The target is L-threonylcarbamoyladenylate synthase from a Deltaproteobacteria bacterium.

Target sequence: MSACRGRSRLRATTEAAVAALAAGELVVFPTETVYGLGADALSEDAVARLVAVRGREPEKPILVLVAGLAMAETVAAEIPPPARRLAERFWPGPLTLVLAARDRLPAALTAGSGTIGVRVPGHPVAAAVVTGLGRPVTAPSANPPRGTPPRRVEEARATFGDGVAVYLDGGELPGGASTVAVLEEGRVRVLRTGPVSEQALRRALEGD

Starting nanobody, numbered sequentially along the chain like the target: EVQLVESGGGLVQAGGSLRLSCVASGITLSKNVLAWYRQPPGNERDWVATIYKDIISYADSVKGRFTVSRDNAKNTLYLQMNSLEPEDTATYYCWDFVSKIWGQGTLVTVSS

This is the structural model for those sequences.
């Protein structure tokens, strides 16, 4: 019954997280920076559950993780050529691109902004979760509004308890947040400072 | 026309209780994610509580003192506030994540 418990728990935990997401339940998972709170981003019910469990600033969009540009097109109405260049250079990695959102997404994802933040995660656990679900996964930090983003899974567990079906432990994370950038008239604008510098973004758009 | 109307605020001494109401018209609250927020004087709006179906979550500062409920027949969201403290002084708002509207708020003042 408990034979191969260590190996089975790691694989089963990722598989359990994917099954939970597919069932409309929430998961906590590690990213490159902090632990994220995941829901199936295309499920109205799952996103509503996330908002109810986490709390949310009322007009703040929720970023989503995708496996690649093809999956990004399920949430983004358009990925213009400059955004494709940034994605090709910095994804997988800690860059969130703010893109025009498709219609008919769960209302809380865009929060009326008409935009959505999208990223291909660099952390292998986050990547495995998104790939395994085959649909975009939400990834706000796993803390209530104004709370400290968690660097250890125990912090998220203390906060959310049974409101989250699966907690994936990736150890202590470095903290910080992804760079958030938008393209305006072909120029990049950094909305949140992070590991990808504004200079690196500008060079990628200008061909180095 | 969609409207949310908060009521039930007022002046109360520390340790007291108040019950706030948020009456909705033009929408059906039973299927929506609803929340209470508060804005202390001179500060940003803070999250208080969220309800969706049977899922209810509270900010740490109000856990155990505040209770959210909903009356679907009256299309009304409630916030029962017990053991009030001066720090609870704020204008309280309800919010619907589906329609993305605010009520006008109701002022709660807790004196020591």
């Amino acid at each position: 019954m408990s034979a191969c418990r260590g190996r089975s728990r790691l694989r089963a935990t990722t598989e359990a997280a994917v099954a939970a997401l597919a069932a409309g339940e929430l998961v906590v998972f590690p990213t490159e920076t902090v632990y994220g709170l995941g829901a199936d981003a295309l499920s109205e019910d799952a996103v509503a559950r996330l908002v109810a469990v986490r709390g949310r600033e009322p007009e703040k969009p929720i970023l989503v993780l995708v496996a690649g540009l093809a999956m990004a097109e399920t949430v983004a109405a358009e990925i213009p050529p400059p955004a494709r260049r940034l994605a090709e250079r910095f994804w997988p990695g800690p860059l969130t691109l703010v893109l025009a959102a498709r219609d008919r997404l769960p209302a809380a994802l865009t929060a009326g902004s008409g935009t959505i933040g999208v990223r291909v995660p660099g952390h292998p656990v986050a990547a495995a979760v998104v790939t395994g679900l085959g649909r975009p996964v939400t990834a706000p930090s796993a803390n209530p509004p104004r709370g400290t983003p968690p660097r250890r899974v125990e912090e998220a567990r203390a906060t959310f308890g049974d409101g989250v079906a699966v907690y994936l432990d990736g150890g202590e994370l470095p903290g910080g947040a992804s760079t958030v950038a938008v393209l305006e008239e072909g120029r990049v604008r950094v909305l949140r400072t992070g590991p990808v510098s504004e200079q690196a973004l500008r060079r990628a758009l200008e061909g180095d | 026309e969609v409207q949310l109307v908060e009521s039930g605020g007022g002046l109360v001494q520390a340790g007291g209780s108040l019950r706030l109401s948020c009456v909705a018209s033009g929408i059906t609250l039973s299927k929506n994610v609803l929340a209470w927020y508060r804005q202390p004087p001179g500060n940003e709006r803070d999250w208080v509580a969220t309800i969706y179906k049977d899922i209810i979550s509270y900010a740490d500062s109000v856990k155990g003192r505040f209770t959210v409920s909903r009356d679907n027949a009256k299309n009304t969201l409630y916030l029962q506030m017990n053991s009030l403290e001066p720090e609870d002084t704020a204008t309280y708002y309800c919010w619907d994540f589906v329609s993305k509207i605010w009520g006008q708020g109701t002022l709660v003042t807790v004196s020591s």

All structures and binding changes described here are computed predictions, and none has been checked by experiment.

Round 1 makes K100R in the binder's CDR3, which ranks higher and becomes the current lead. The lysine rests against the target's A107, A111 and G112. Arginine keeps the latter two and hydrogen bonds to the backbone of P58 and A111, while binder W95 loses touch with target E59. The broad guanidinium group, rich in hydrogen bond donors, probably suits these loop backbones better than a single amine.

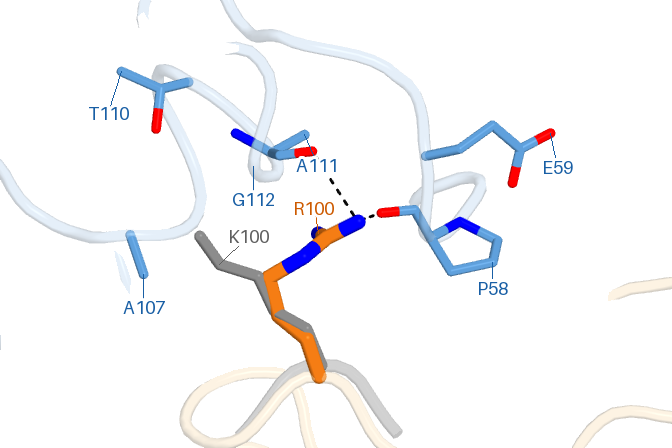
K100R near target P58, A111 and G112, with the old side chain gray, the new one orange and target residues blue. These views use one predicted model apiece and draw its polar contacts as dashes; the text goes by what most predictions agree on, which may be fewer bonds.

In round 2, the CDR1 mutation V33F is strongly disfavored by the calculation. Valine sits against A48 and V51 on a target helix, whereas the phenylalanine variant cannot be placed reliably. The ring is probably too bulky for that space.

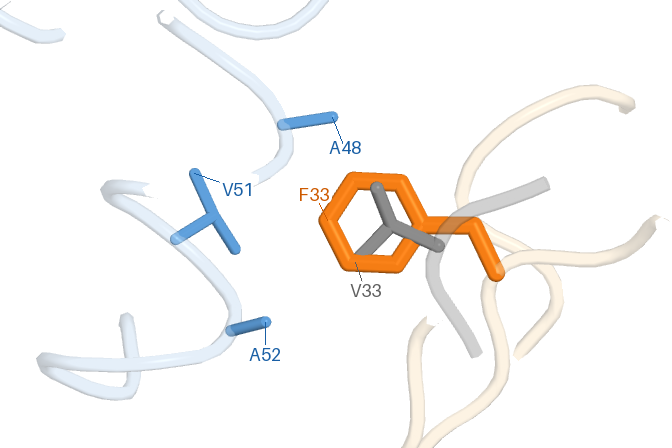
V33F beside target A48, V51 and A52.

Round 3 combines T50S/Y52E/S57Q in CDR2 with F97Y in CDR3, and predicted affinity is much lower. In the lead, T50 touches target V51 and A52, Y52 hydrogen bonds to D45, S57 bonds to the A52 backbone, and F97 lies against V51, R56 and P58. No dependable binding mode emerges. Putting glutamate near the acidic D45 may hurt, but the mutations cannot be judged separately.

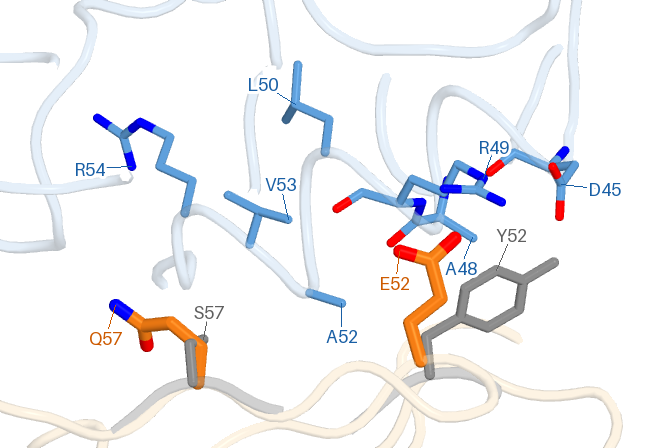
Y52E and S57Q overlaid on the earlier pose, near target D45, A48, R49, A52 and V53.

With I55V in CDR2, round 4 ranks lower. Isoleucine spans target R49, A52 and V53, while valine, one carbon smaller, no longer reaches R49. Losing that bit of packing is the likely cost.

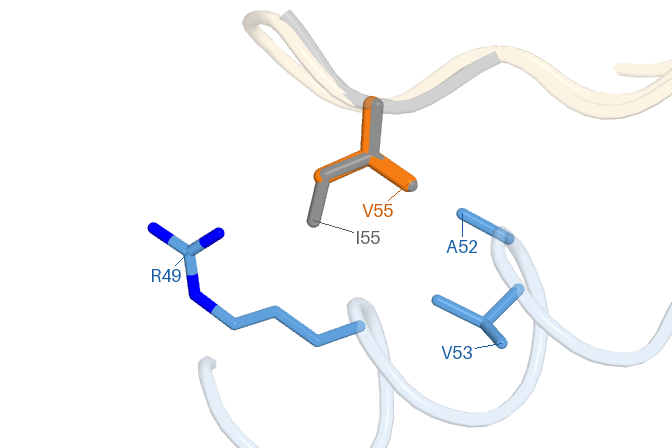
I55V against target R49, A52 and V53.

K53Y, the CDR2 mutation of round 5, is predicted to bind far more weakly. The lysine forms a salt bridge with target D45, which neutral tyrosine cannot do. The variant's placement becomes uncertain, suggesting that this charge pair helps anchor the loop.

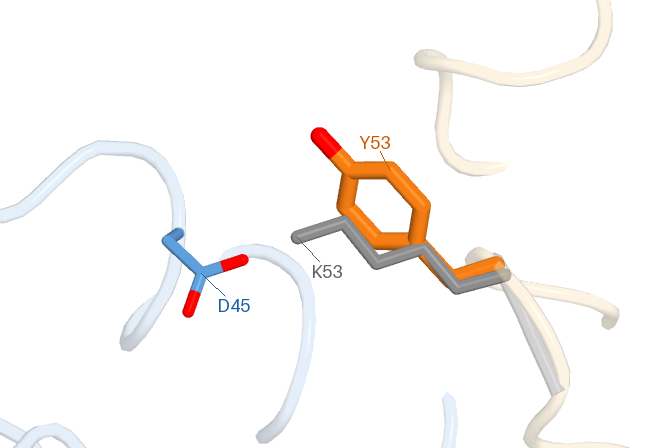
K53Y overlaid on the earlier pose, next to target D45.

Round 6 introduces T28I/N32R/L34M in CDR1 and S99A in CDR3. The set is favored by the calculation and joins K100R in the current lead. None of these positions makes lasting contact with the target before or after, so the contacts do not explain the gain, and no single mutation can be credited.

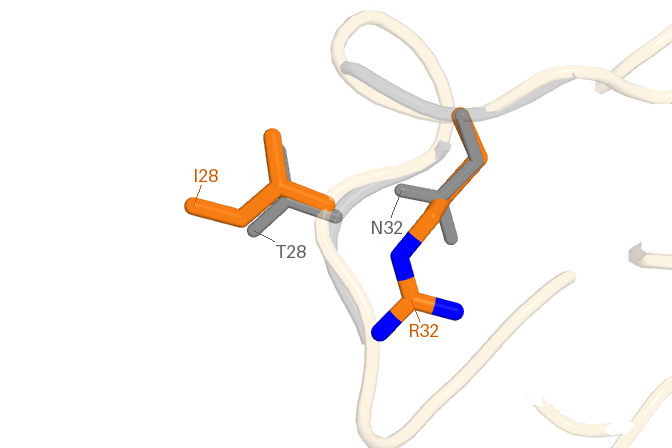
T28I and N32R, with no target residue close enough to draw.

In round 7, R100A ranks far lower. Alanine cannot make arginine's hydrogen bonds to the backbone of target P58 and A111. The binder settles in a different orientation, with A100 against target H123, so the arginine probably helps hold the original arrangement.

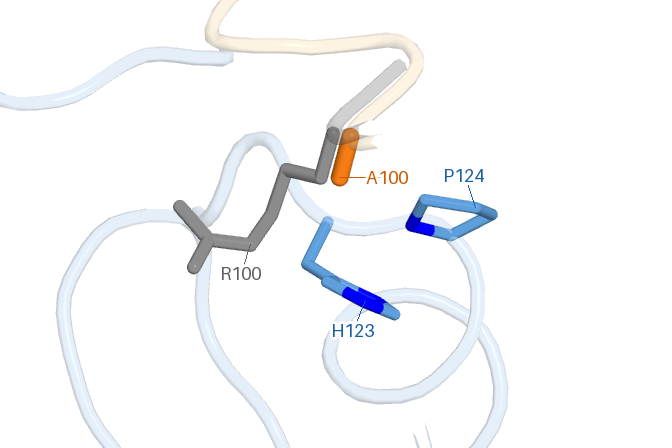
R100A near target H123 and P124, with the old binder overlaid on the new pose.

Predicted affinity is also much lower for S57D in round 8. This CDR2 serine touches target V53 and hydrogen bonds to the backbone of A52 and V53, at the end of the helix. Aspartate yields no trustworthy model of the complex. A plausible reason is that the serine hydroxyl can donate a hydrogen bond to exposed carbonyl oxygens, which would repel a carboxylate.

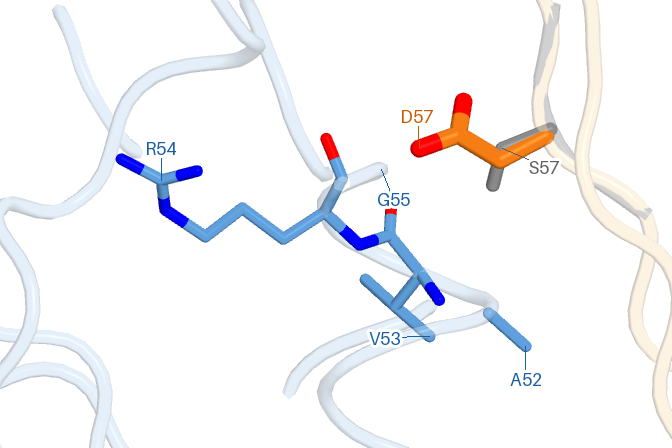
S57D overlaid on the earlier pose, beside target A52, V53, R54 and G55.

Round 9 brings T50V/Y52Q/I55V/F97Q, which the calculation strongly disfavors. The original residues cover the target from D45 to R56, and the variant finds no convincing fit. I55V already ranks lower alone, and removing two aromatic rings may add to the loss, though their shares are unknown.

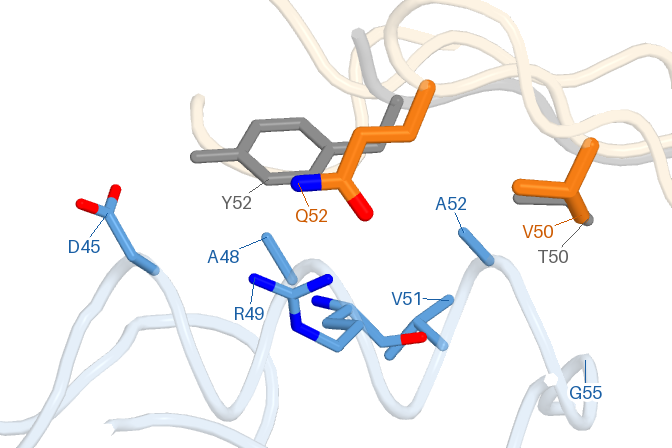
Y52Q and T50V near target D45, A48, R49, V51 and A52.

Round 10, I28T/M34L/V98Y/R100K, ranks far lower. The CDR1 reversions involve no stable target contact. In CDR3, V98 only grazes the target's E44 and A107, and tyrosine leans on that E44 more fully. Lysine at 100 stays beside target A111 and G112 but lacks the backbone hydrogen bonds. Their loss probably contributes, in line with round 1.

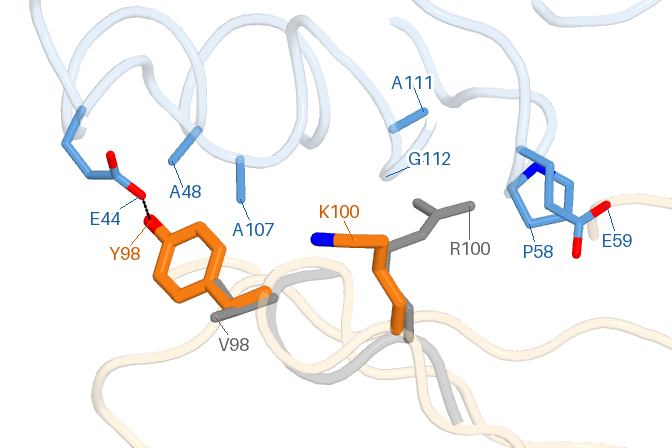
R100K and V98Y among target E44, P58, A107, A111 and G112.

In round 11, Y52D is predicted to bind much more weakly. The binder's tyrosine hydrogen bonds to target D45 and lies along D45, A48 and R49. With aspartate, the complex is not modelled with any certainty. The short side chain presumably loses the ring's packing and brings negative charge near D45.

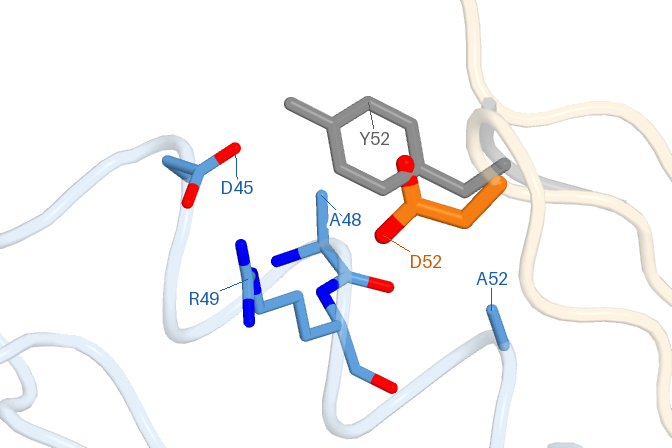
Y52D overlaid on the earlier pose, near target D45, A48, R49 and A52.

Round 12 makes T50V/K53H/W95D/F97D, and predicted affinity is far lower. The set replaces the lysine paired with target D45, the threonine against V51 and A52, and the CDR3 rings that meet P58, V51 and R56. No reliable placement results, and the failure cannot be assigned to any one mutation.

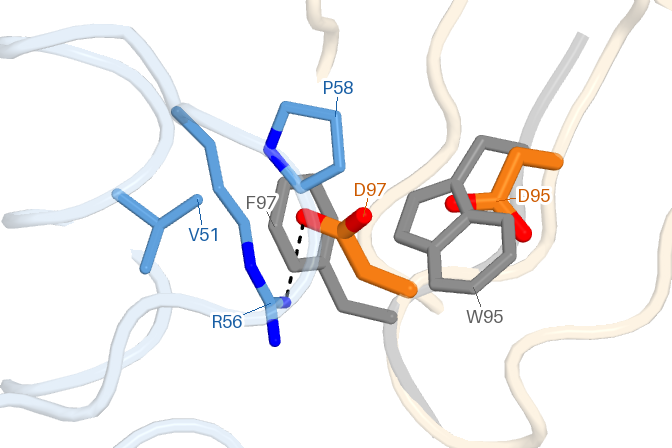
F97D and W95D near target V51, R56 and P58.

R100K alone, in round 13, ranks lower. Lysine keeps the positive charge and the contact with target A111 and G112, but the bonds to the P58 and A111 backbone disappear. This mirrors round 1 and suggests that hydrogen bond geometry matters beyond charge. The drop is smaller than in round 10, so the other mutations there probably add to the harm.

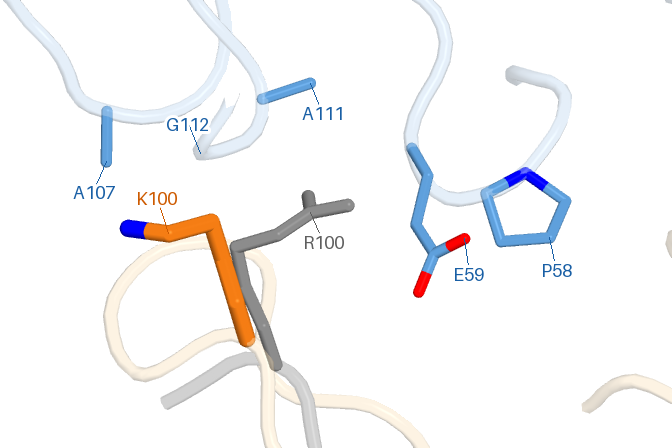
R100K beside target P58, A111 and G112.

Round 14 tries Y52H, which is heavily disfavored by the calculation. Histidine is aromatic and can hydrogen bond, yet it leaves the binding mode unresolved. Since a mostly neutral ring fails as aspartate does, repulsion cannot be the whole story. Tyrosine's length is probably needed to reach target D45 while covering A48 and R49.

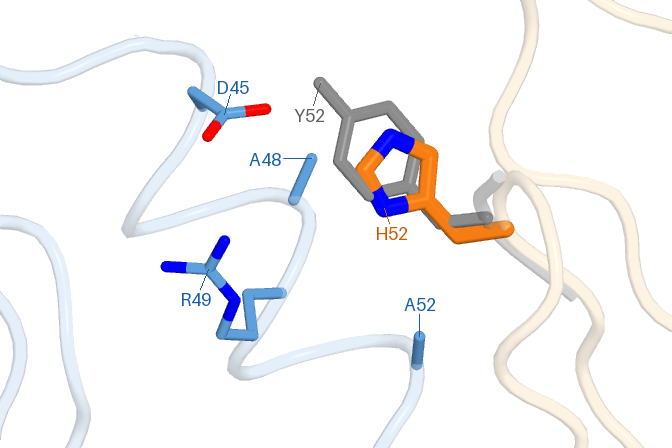
Y52H near target D45, A48, R49 and A52.

In round 15, F97D alone is predicted to bind much more tightly and enters the current lead. Phenylalanine lies against target V51 and R56, whereas aspartate forms a salt bridge with R56. That pairing appears to outweigh the lost packing and two side effects: binder R100 now sits near the like charge of R56, and binder S57 loses its bond to the target's V53 backbone. The same mutation is part of the failed set in round 12, which shows how a combination can hide a useful change.

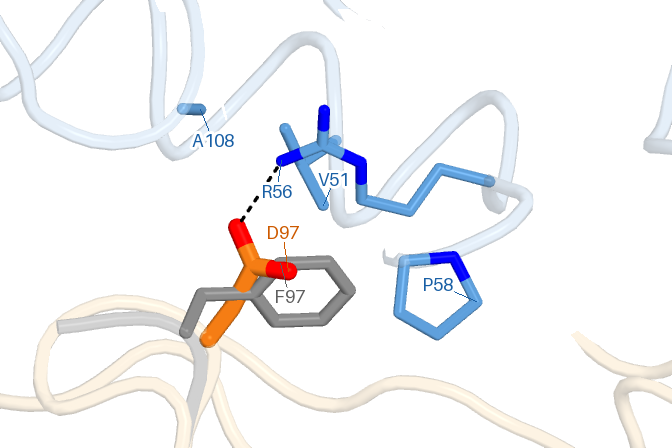
F97D among target V51, R56, P58 and A108.

Round 16, I55L/D97T/V98F/R100A, ranks far lower. Leucine keeps target R49 and A52 but misses V53, threonine gives up the R56 salt bridge, and A100 has no lasting contact. In exchange, F98 meets target A48 and A107, and binder W102 hydrogen bonds to target E59. These gains apparently cannot replace the polar bonds at 97 and 100, although the individual effects are not separated.

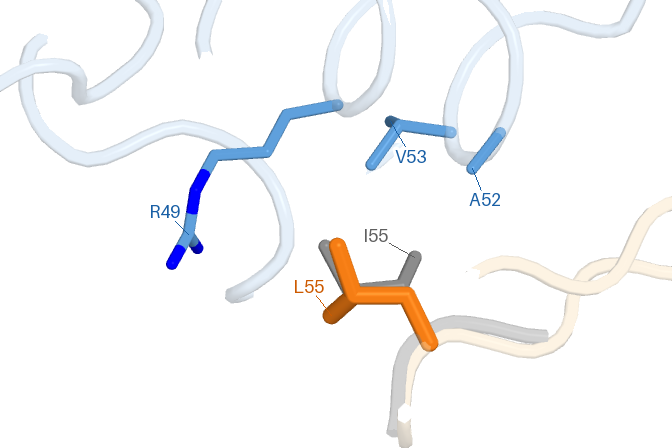
I55L against target R49, A52 and V53.

With R32K in CDR1, round 17 leaves predicted affinity about the same, and the lead keeps its arginine. Neither residue engages the target steadily and both are positive, which fits the neutral result.

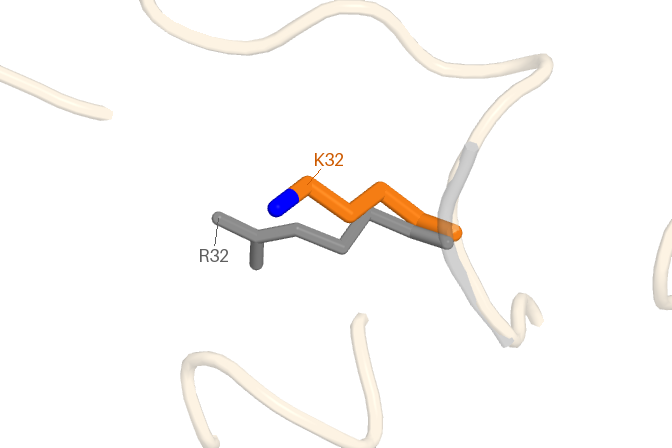
R32K, with no target residue near enough to show.

The best design overall is the lead from round 15, carrying T28I/N32R/L34M/F97D/S99A/K100R. It ranks far higher than the starting nanobody, and its interface is predicted with confidence.

Final sequence: EVQLVESGGGLVQAGGSLRLSCVASGIILSKRVMAWYRQPPGNERDWVATIYKDIISYADSVKGRFTVSRDNAKNTLYLQMNSLEPEDTATYYCWDDVARIWGQGTLVTVSS

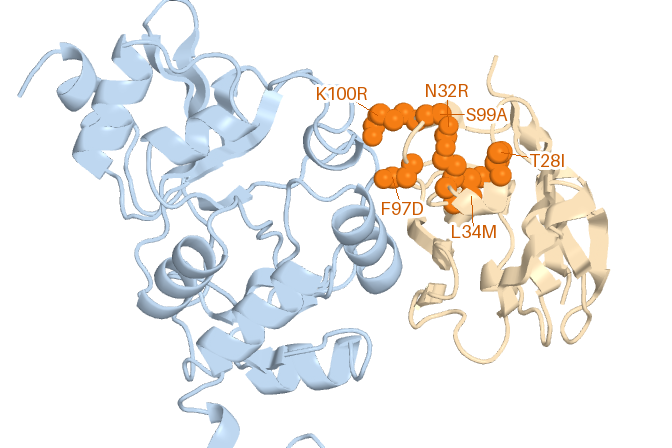
The final complex, with the target pale blue, the binder pale orange and side chains that differ from the start as orange spheres.

The predictions favor a binder that fits the target helix from D45 to V53 closely and makes specific polar bonds to the neighboring loops. In CDR3, they favor aspartate at 97 to pair with target R56, and arginine at 100 to bond with the backbone of P58 and A111. Along the helix, they favor a compact V33, the long aromatic Y52 and positive K53 facing target D45, the full reach of I55, and a small hydrogen bond donor in S57.

Other modelled contacts are never tested individually. Binder T50 touches target V51 and A52, binder Y37, W95 and W102 surround target P58, binder W47 meets target G55 and P145, and binder E44 and D46 form salt bridges with target R146. The calculations argue against a bulky ring at binder position 33, shorter side chains at 52 or 55, loss of the positive charge at 53, an acid at 57, and either lysine or alanine at 100.